The target is the acyl-coenzyme A thioesterase THEM4 from Actinomycetes, a member of an enzyme class that hydrolyses acyl-CoA thioesters. The site spans strands near its N-terminus, a central helix with the loop that follows it, and a helix near its C-terminus.

Target sequence: MTVHRLTGTTHRETHCFVCSPTNESGLRIPFDYDDVAKVVHARFSFGENQSGAPTFVHGGIALAVLNEAMAWAVVSETGDFAVAASMTTDFRRPLRIGSGYSVRGTVLSRDAGQVRAEATIADDSARACAHAEAWFRVLSAATAQRLKARVARP

The starting design is a helical minibinder of 65 residues: NMSISEKVAYYRRELKERYPEARKRGDPRYFYLLLLLNRAQRKAEEGDTEEARAALAEFLREFRQ

Here is the predicted structure of the unmutated complex.
């Protein structure tokens, strides 16, 4: 098995809304990375607290999940923190409250400190529900260390 | 006299071979070591030799504990 749990590690302790296991107000989605396939993966299901229109997950929640999968793919491939600079998303099928979904994220290309990534949310029938592409800026080692030091403090 | 990229390739193999159980269970220290090698390789490709060496030096400190 070549899968690494990305969330809850001491190397990236944050209060991330999407993935932090200790953010009581967050989504607490555990993300994994397959270092052979070079894919980030997570599974999730949402309740009424993530609702948009009745019976549907809010589209902004789906955006947050897509962004997180891409960000973790960039971190995993580059070794450094990264921040999104821009994102484009296609919503193809609404996400339903109570249903199970998966997200997969990958790096598409790298050029200097800029990385392009993509992610897709799929349902249990493997149908694509939402797809995003984004550009990320990889942070300098000095900036990443300052961010890690602030986050690691209780 | 190995280049930074050749050293990274060597240590990827050593990491995988020496710690197969840590890799198998998804040990966070193993993943941190892998991230350091990824950073070293990226910095070497970008021509940032000083930063590439720093990442590799940190890798060696952690790897040898």
């Amino acid at each position: 098995m070549t899968v690494h749990r990305l969330t809850g590690t001491t190397h990236r302790e944050t209060h991330c809304f999407v993935c932090s296991p200790t953010n009581e107000s967050g989504l607490r989605i555990p993300f994994d990375y397959d270092d052979v396939a070079k894919v980030v993966h997570a599974r999730f299901s949402f309740g009424e607290n993530q609702s948009g229109a009745p019976t549907f997950v809010h589209g902004g929640i789906a955006l947050a999940v897509l962004n997180e999968a891409m960000a973790w793919a960039v971190v995993s491939e580059t070794g450094d923190f990264a921040v999104a600079a821009s994102m484009t998303t296609d919503f193809r099928r609404p996400l339903r409250i109570g249903s199970g979904y998966s997200v997969r994220g990958t790096v598409l290309s790298r050029d200097a400190g800029q990385v392009r990534a993509e992610a897709t949310i799929a349902d249990d029938s493997a149908r694509a529900c939402a797809h995003a592409e984004a550009w990320f800026r990889v942070l300098s080692a000095a900036t990443a260390q300052r961010l890690k030091a602030r986050v690691a403090r209780p | 006299n190995m280049s930074i990229s050749e050293k990274v390739a060597y240590y990827r193999r050593e990491l995988k071979e020496r710690y197969p159980e840590a890799r198998k269970r998804g040990d966070p220290r193993y993943f941190y070591l892998l991230l350091l090698l990824n950073r070293a390789q990226r910095k070497a490709e970008e021509g940032d030799t000083e930063e590439a060496r720093a990442a590799l030096a940190e890798f060696l400190r952690e790897f040898r504990q």

All structures and binding changes here are computational predictions, and none is confirmed by measurement. Each round changes the binder and compares the result with the parent sequence, the best design so far.

## Round 1: R23I/F31Y/R39H

Binder R23, in helix 2, lies against target T2 and forms a salt bridge with D35. In helix 3, F31 contacts target H4, L6, Y33 and S76, while R39 hydrogen-bonds to the target's G79 backbone and pairs with D80.

The combination is predicted to be deleterious. The variant has no reliable docked position. Losing two salt bridges is a plausible cause, though the three changes cannot be judged separately.

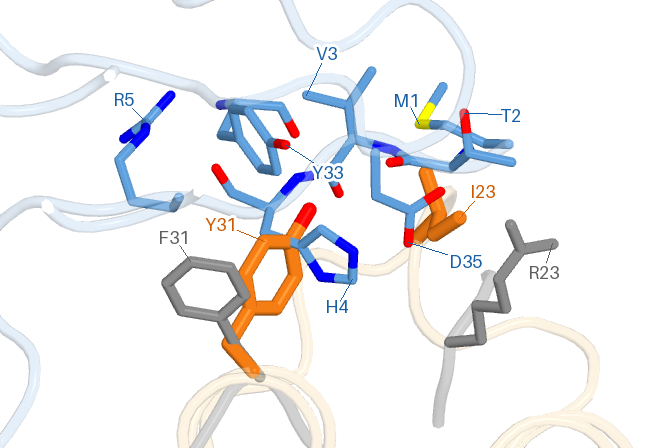
F31Y and R23I overlaid on the parent pose near target T2, H4, Y33 and D35, with old side chains gray, new ones orange and target residues blue. The close-ups each come from a single predicted structure, whose polar contacts are dashed; the description keeps to bonds found in a majority of the models.

## Round 2: L34M/R39H/R42N

All three positions are in helix 3. L34 touches target D35, R39 pairs with target D80, and R42 both pairs with D80 and hydrogen-bonds to the target's T78 backbone.

These changes are expected to reduce affinity greatly, and no dependable complex emerges. Histidine and asparagine are shorter than arginine and largely uncharged, so D80 probably loses both partners.

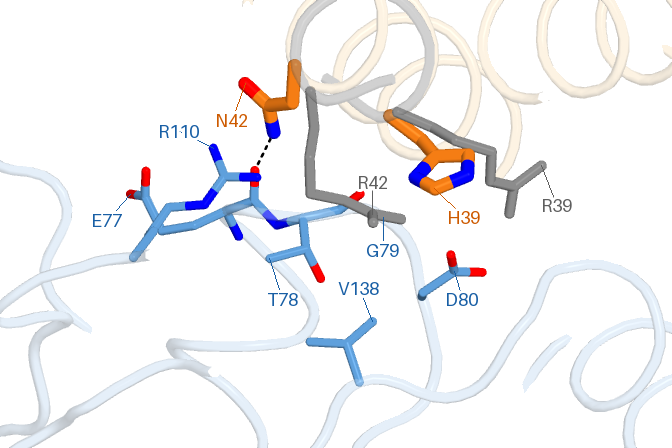
R39H and R42N beside target T78, G79 and D80.

## Round 3: G26P/R39Y/R42T

Binder G26, in a loop, only grazes target V3 and H4. R39 and R42 hold the target's T78–D80 loop.

This set is predicted to be very harmful, with the binder's placement left uncertain. Neither tyrosine nor threonine offers D80 a positive charge, and proline may also constrain the binder's loop.

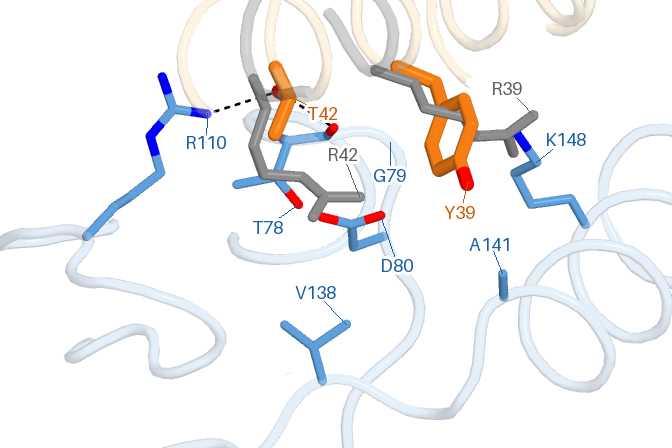
R39Y and R42T near target T78, G79 and D80.

## Round 4: K24I/G26L/R39N

K24, in helix 2, has no lasting target contact, and G26 has only marginal ones. R39 engages target G79 and D80.

A large reduction in affinity is expected, and the docking is unreliable. R42 remains this time, which points toward R39 as the important loss, although leucine could also disturb the loop.

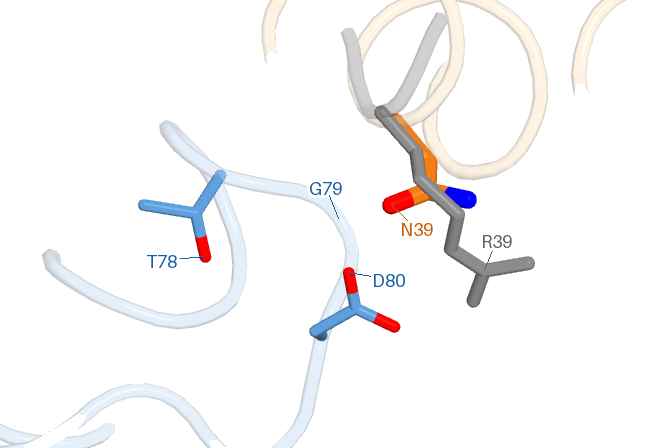
R39N overlaid on the parent pose at target T78, G79 and D80.

## Round 5: D27S/L34W/R53E

Neither D27, in the loop, nor R53, in helix 4, holds onto the target. L34 touches only target D35.

The changes are predicted to be beneficial and are carried forward. W34 lies against target H4, Y33 and S76, while S27 and E53 stay clear of the interface. The binder shifts: F31 trades target H4 and Y33 for T9 and W72, L35 reaches target V75, and R23 loses its salt bridge. The broad indole ring, covering surface that leucine cannot reach, is the likeliest contributor.

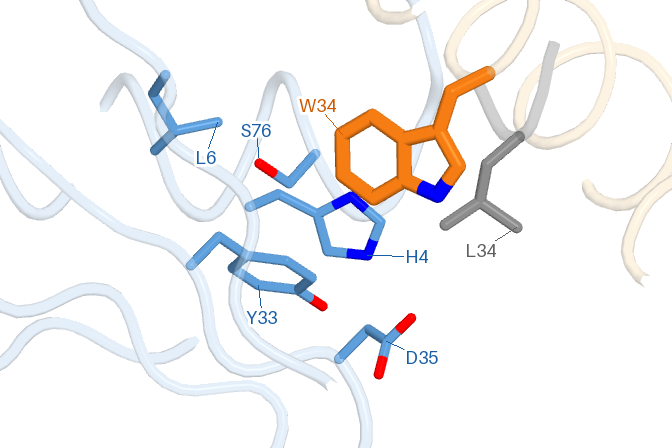
L34W among target H4, L6, Y33, D35 and S76.

## Round 6: R23E/R39V/E45P

Binder R23 now contacts target H4 and hydrogen-bonds to the backbone of M1 and R5. R39 still pairs with target D80, and E45, in helix 3, pairs with target R110.

The prediction is strongly deleterious, and no credible binding mode remains. Two salt bridges are removed and the charge at position 23 is reversed. Proline, lacking a backbone NH, may also distort the helix.

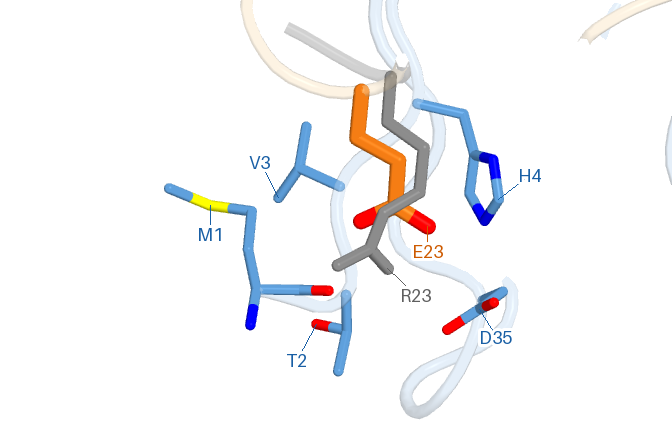
R23E overlaid on the parent pose near target M1, T2, V3, H4 and D35.

## Round 7: R23I/R42Q/E45P

R23 lines the target's N-terminal strand, R42 engages target T78 and D80, and E45 faces target R110.

Affinity is expected to drop sharply, and the binder finds no well-defined position. Keeping R39 is therefore not sufficient. This round shares the loss of R23 and the helix proline with the previous one, making both suspects.

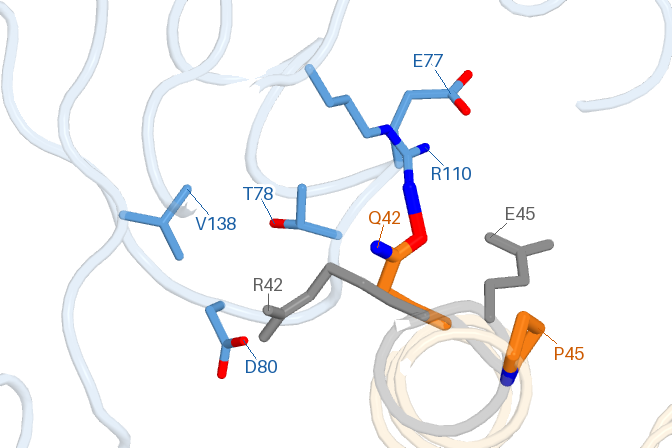
R42Q and E45P near target T78, D80 and R110.

## Round 8: R25K/R39L/R42H

R25, in helix 2, brushes target R5. R39 and R42 both pair with target D80.

Together the changes are predicted to be highly harmful, leaving no trustworthy docking. Lysine preserves the charge at a peripheral position, so the likelier cause is leaving D80 without either arginine.

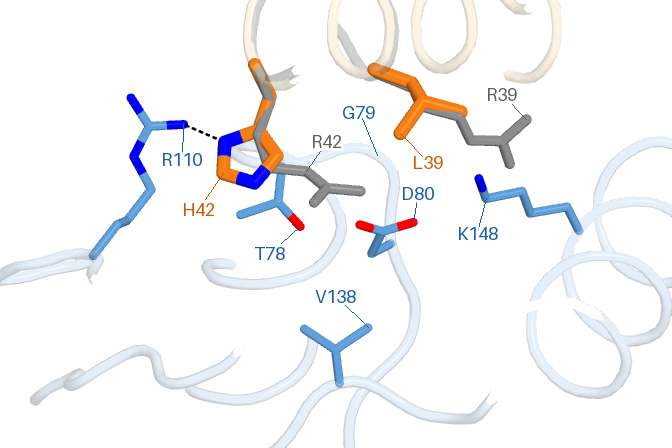
R42H and R39L beside target T78, G79 and D80.

## Round 9: K16I/Y19N/F31L

K16, in helix 1, and Y19, in the following loop, make no persistent target contact. F31 rests on target L6, T9 and W72.

This combination is expected to enhance affinity greatly and becomes the parent sequence. I16 settles against target T2 and H4, L31 keeps L6 and W72, and N19 remains out of contact. Binder R23 and G26 gain hydrogen bonds with target V3 and T7, respectively. Isoleucine probably adds useful nonpolar packing, and the smaller leucine may allow a closer fit.

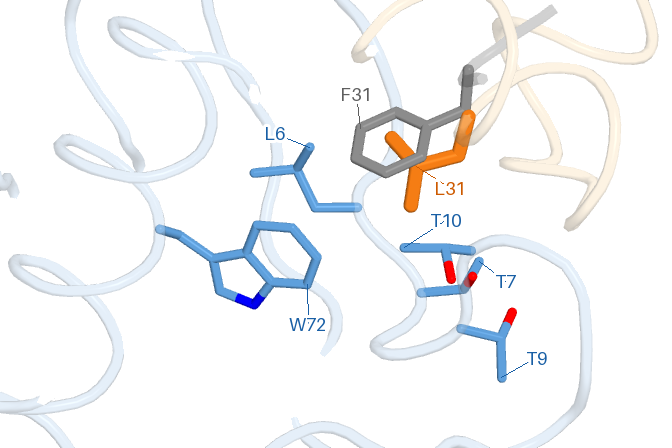
F31L near target L6, T9 and W72.

## Round 10: P28G/R42L/A55T

P28, at the start of helix 3, touches target H11. R42 contacts target T78 and R110 and pairs with D80, while A55, in helix 4, has no steady partner.

The set is predicted to be helpful and is kept. L42 retains packing on T78, G28 only skims target T10, V151 and A152, and T55 makes no lasting contact. The binder moves, losing a few contacts, including the hydrogen bond to T7. The salt bridge from position 42 is thus dispensable here, with R39 still present. Removing a positive charge beside R110 may help, but the contacts do not fully explain the gain.

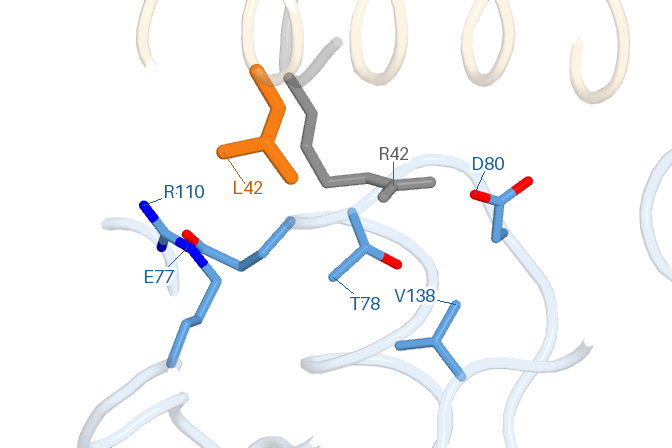
R42L near target T78, D80 and R110.

## Round 11: R29P/L31I/L36Q

In helix 3, L31 sits against target W72. R29 lightly touches target A152, and L36 brushes target Q145 and K148.

A strongly deleterious effect is predicted. I31 contacts target L6 instead of W72, P29 grazes target H11, and Q36 has no steady partner. Isoleucine branches closer to the backbone than leucine and may fit less well, while the other changes could unsettle the helix.

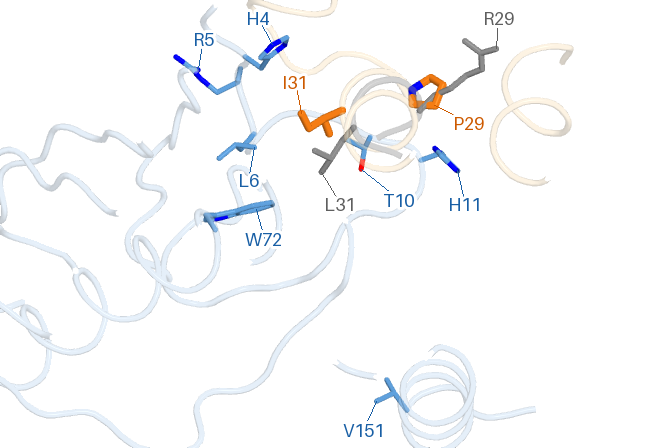
L31I and R29P near target L6, H11 and W72.

## Round 12: R25D/L35M/L42S

R25 grazes target R5 and G8. L35, in helix 3, lies on target V75, G79 and K148, and L42 covers target T78.

The changes are expected to reduce affinity. D25 keeps the same light contacts, M35 loses K148, and S42 touches T78 while hydrogen-bonding to target R110. Binder R12 even gains a salt bridge with target D35. These polar additions may not repay the loss of leucine packing, although the contacts give no clear answer.

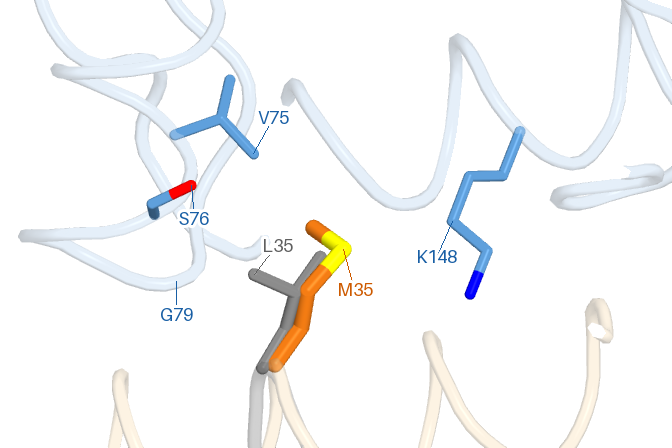
L35M near target V75, S76, G79 and K148.

## Round 13: Y30S/W34Y/R39H

Y30 and W34, both in helix 3, hydrogen-bond to target H4, and W34 also packs against H4, L6, Y33 and S76. R39 pairs with target D80, though it lies near the positive target K148.

This variant is predicted to be severely harmful to binding and cannot be placed reliably. Shrinking two aromatic side chains while removing the salt bridge probably weakens both sides of the interface.

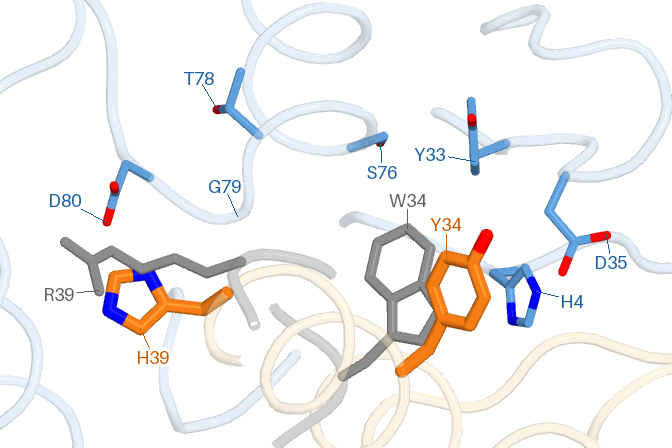
W34Y and R39H near target H4, Y33, S76 and D80.

## Round 14: R25Q/L31W/L35I

R25 makes glancing contact with target R5 and G8. L31 rests on target W72, and L35 on target V75, G79 and K148.

Here affinity is expected to be much reduced. W31 reaches widely, touching target H4, L6, W72, V75, F81 and V151 and hydrogen-bonding to S76. I35 contacts target S76 and G79, and Q25 loses touch. Meanwhile, binder I16 leaves target T2 and H4, and R23 loses its bond to V3. The bulky ring may gain local contacts by levering the binder off the strand.

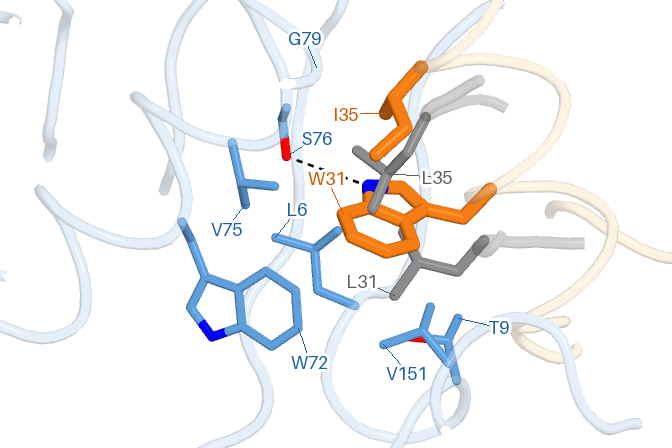
L31W and L35I near target L6, W72, V75, S76 and G79.

## Round 15: I16T/R23K/L36P

I16 and R23 both pack against target T2 and H4, and R23 hydrogen-bonds to the backbone of V3 and R5. L36 only brushes target Q145 and K148.

The outcome is predicted to be highly deleterious, with no convincing complex. Threonine offers less nonpolar surface, and lysine lacks arginine's flat guanidinium group. Proline in the middle of the main binding helix could also be enough to explain the result.

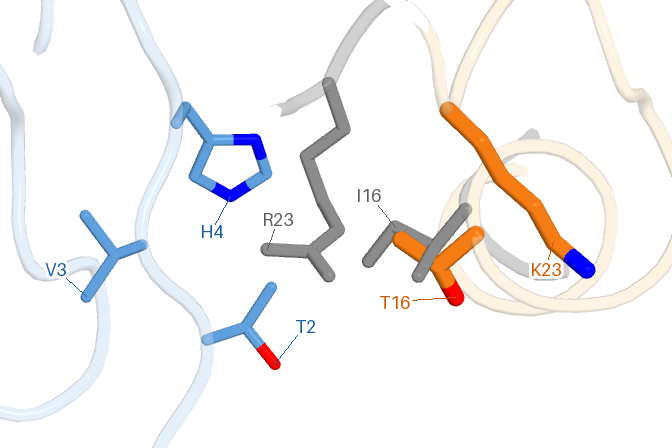
R23K and I16T overlaid on the parent pose at target T2, V3 and H4.

## Round 16: I16V/G28E/R39A

I16 covers target T2 and H4, G28 skims target T10, V151 and A152, and R39 engages target G79 and D80.

These changes are expected to reduce affinity substantially. V16 keeps only T2, A39 keeps only G79, and E28 touches target H11. Binder R23 also slips off T2. The shortened side chains probably give up more than the new contact returns.

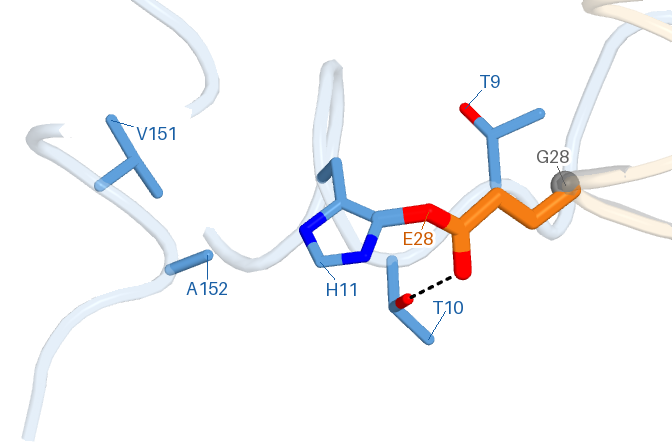
G28E near target T10, H11, V151 and A152.

## What the predictions favor

The best design comes from round 10 and carries K16I/Y19N/D27S/P28G/F31L/L34W/R42L/R53E/A55T. It is predicted to bind much more strongly than the starting design, with a confidently modelled interface.

Final sequence: NMSISEKVAYYRRELIERNPEARKRGSGRYLYLWLLLNRAQLKAEEGDTEEAEATLAEFLREFRQ

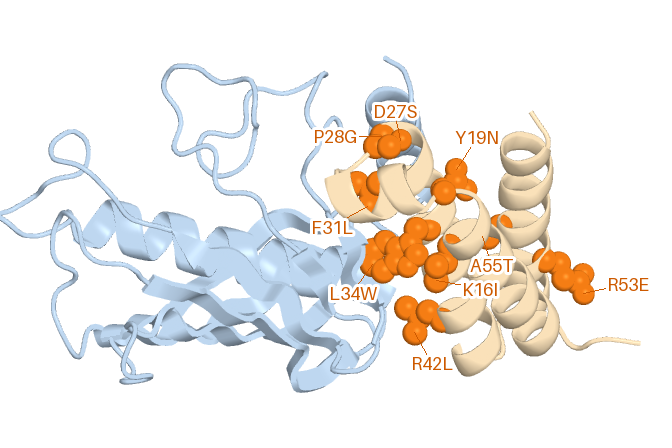
The final complex, with the target pale blue, the binder pale orange and side chains that differ from the start as orange spheres.

Because changes always come in threes, preferences at single positions remain inferences. Along the target's N-terminal strand, the predictions favor nonpolar I16 against T2 and H4, with R23 hydrogen-bonding to the backbone. Binder Y30 and the large ring of W34 both engage target H4, and W34 extends to L6, Y33 and S76.

On the target's central helix and loop, the favored side chains are leucines: L31 on W72, L35 on V75 and G79, and L42 on T78. Binder N38 hydrogen-bonds to the target's S76 backbone and Y32 rests on its C-terminal helix, though neither is tested by a change. Target D80 appears to want the long, positive R39, since every variant lacking it fares worse.

The predictions argue against prolines within helix 3, smaller residues at binder positions 16 and 34, and extra bulk at 31 that may cost the hold on the target's strand.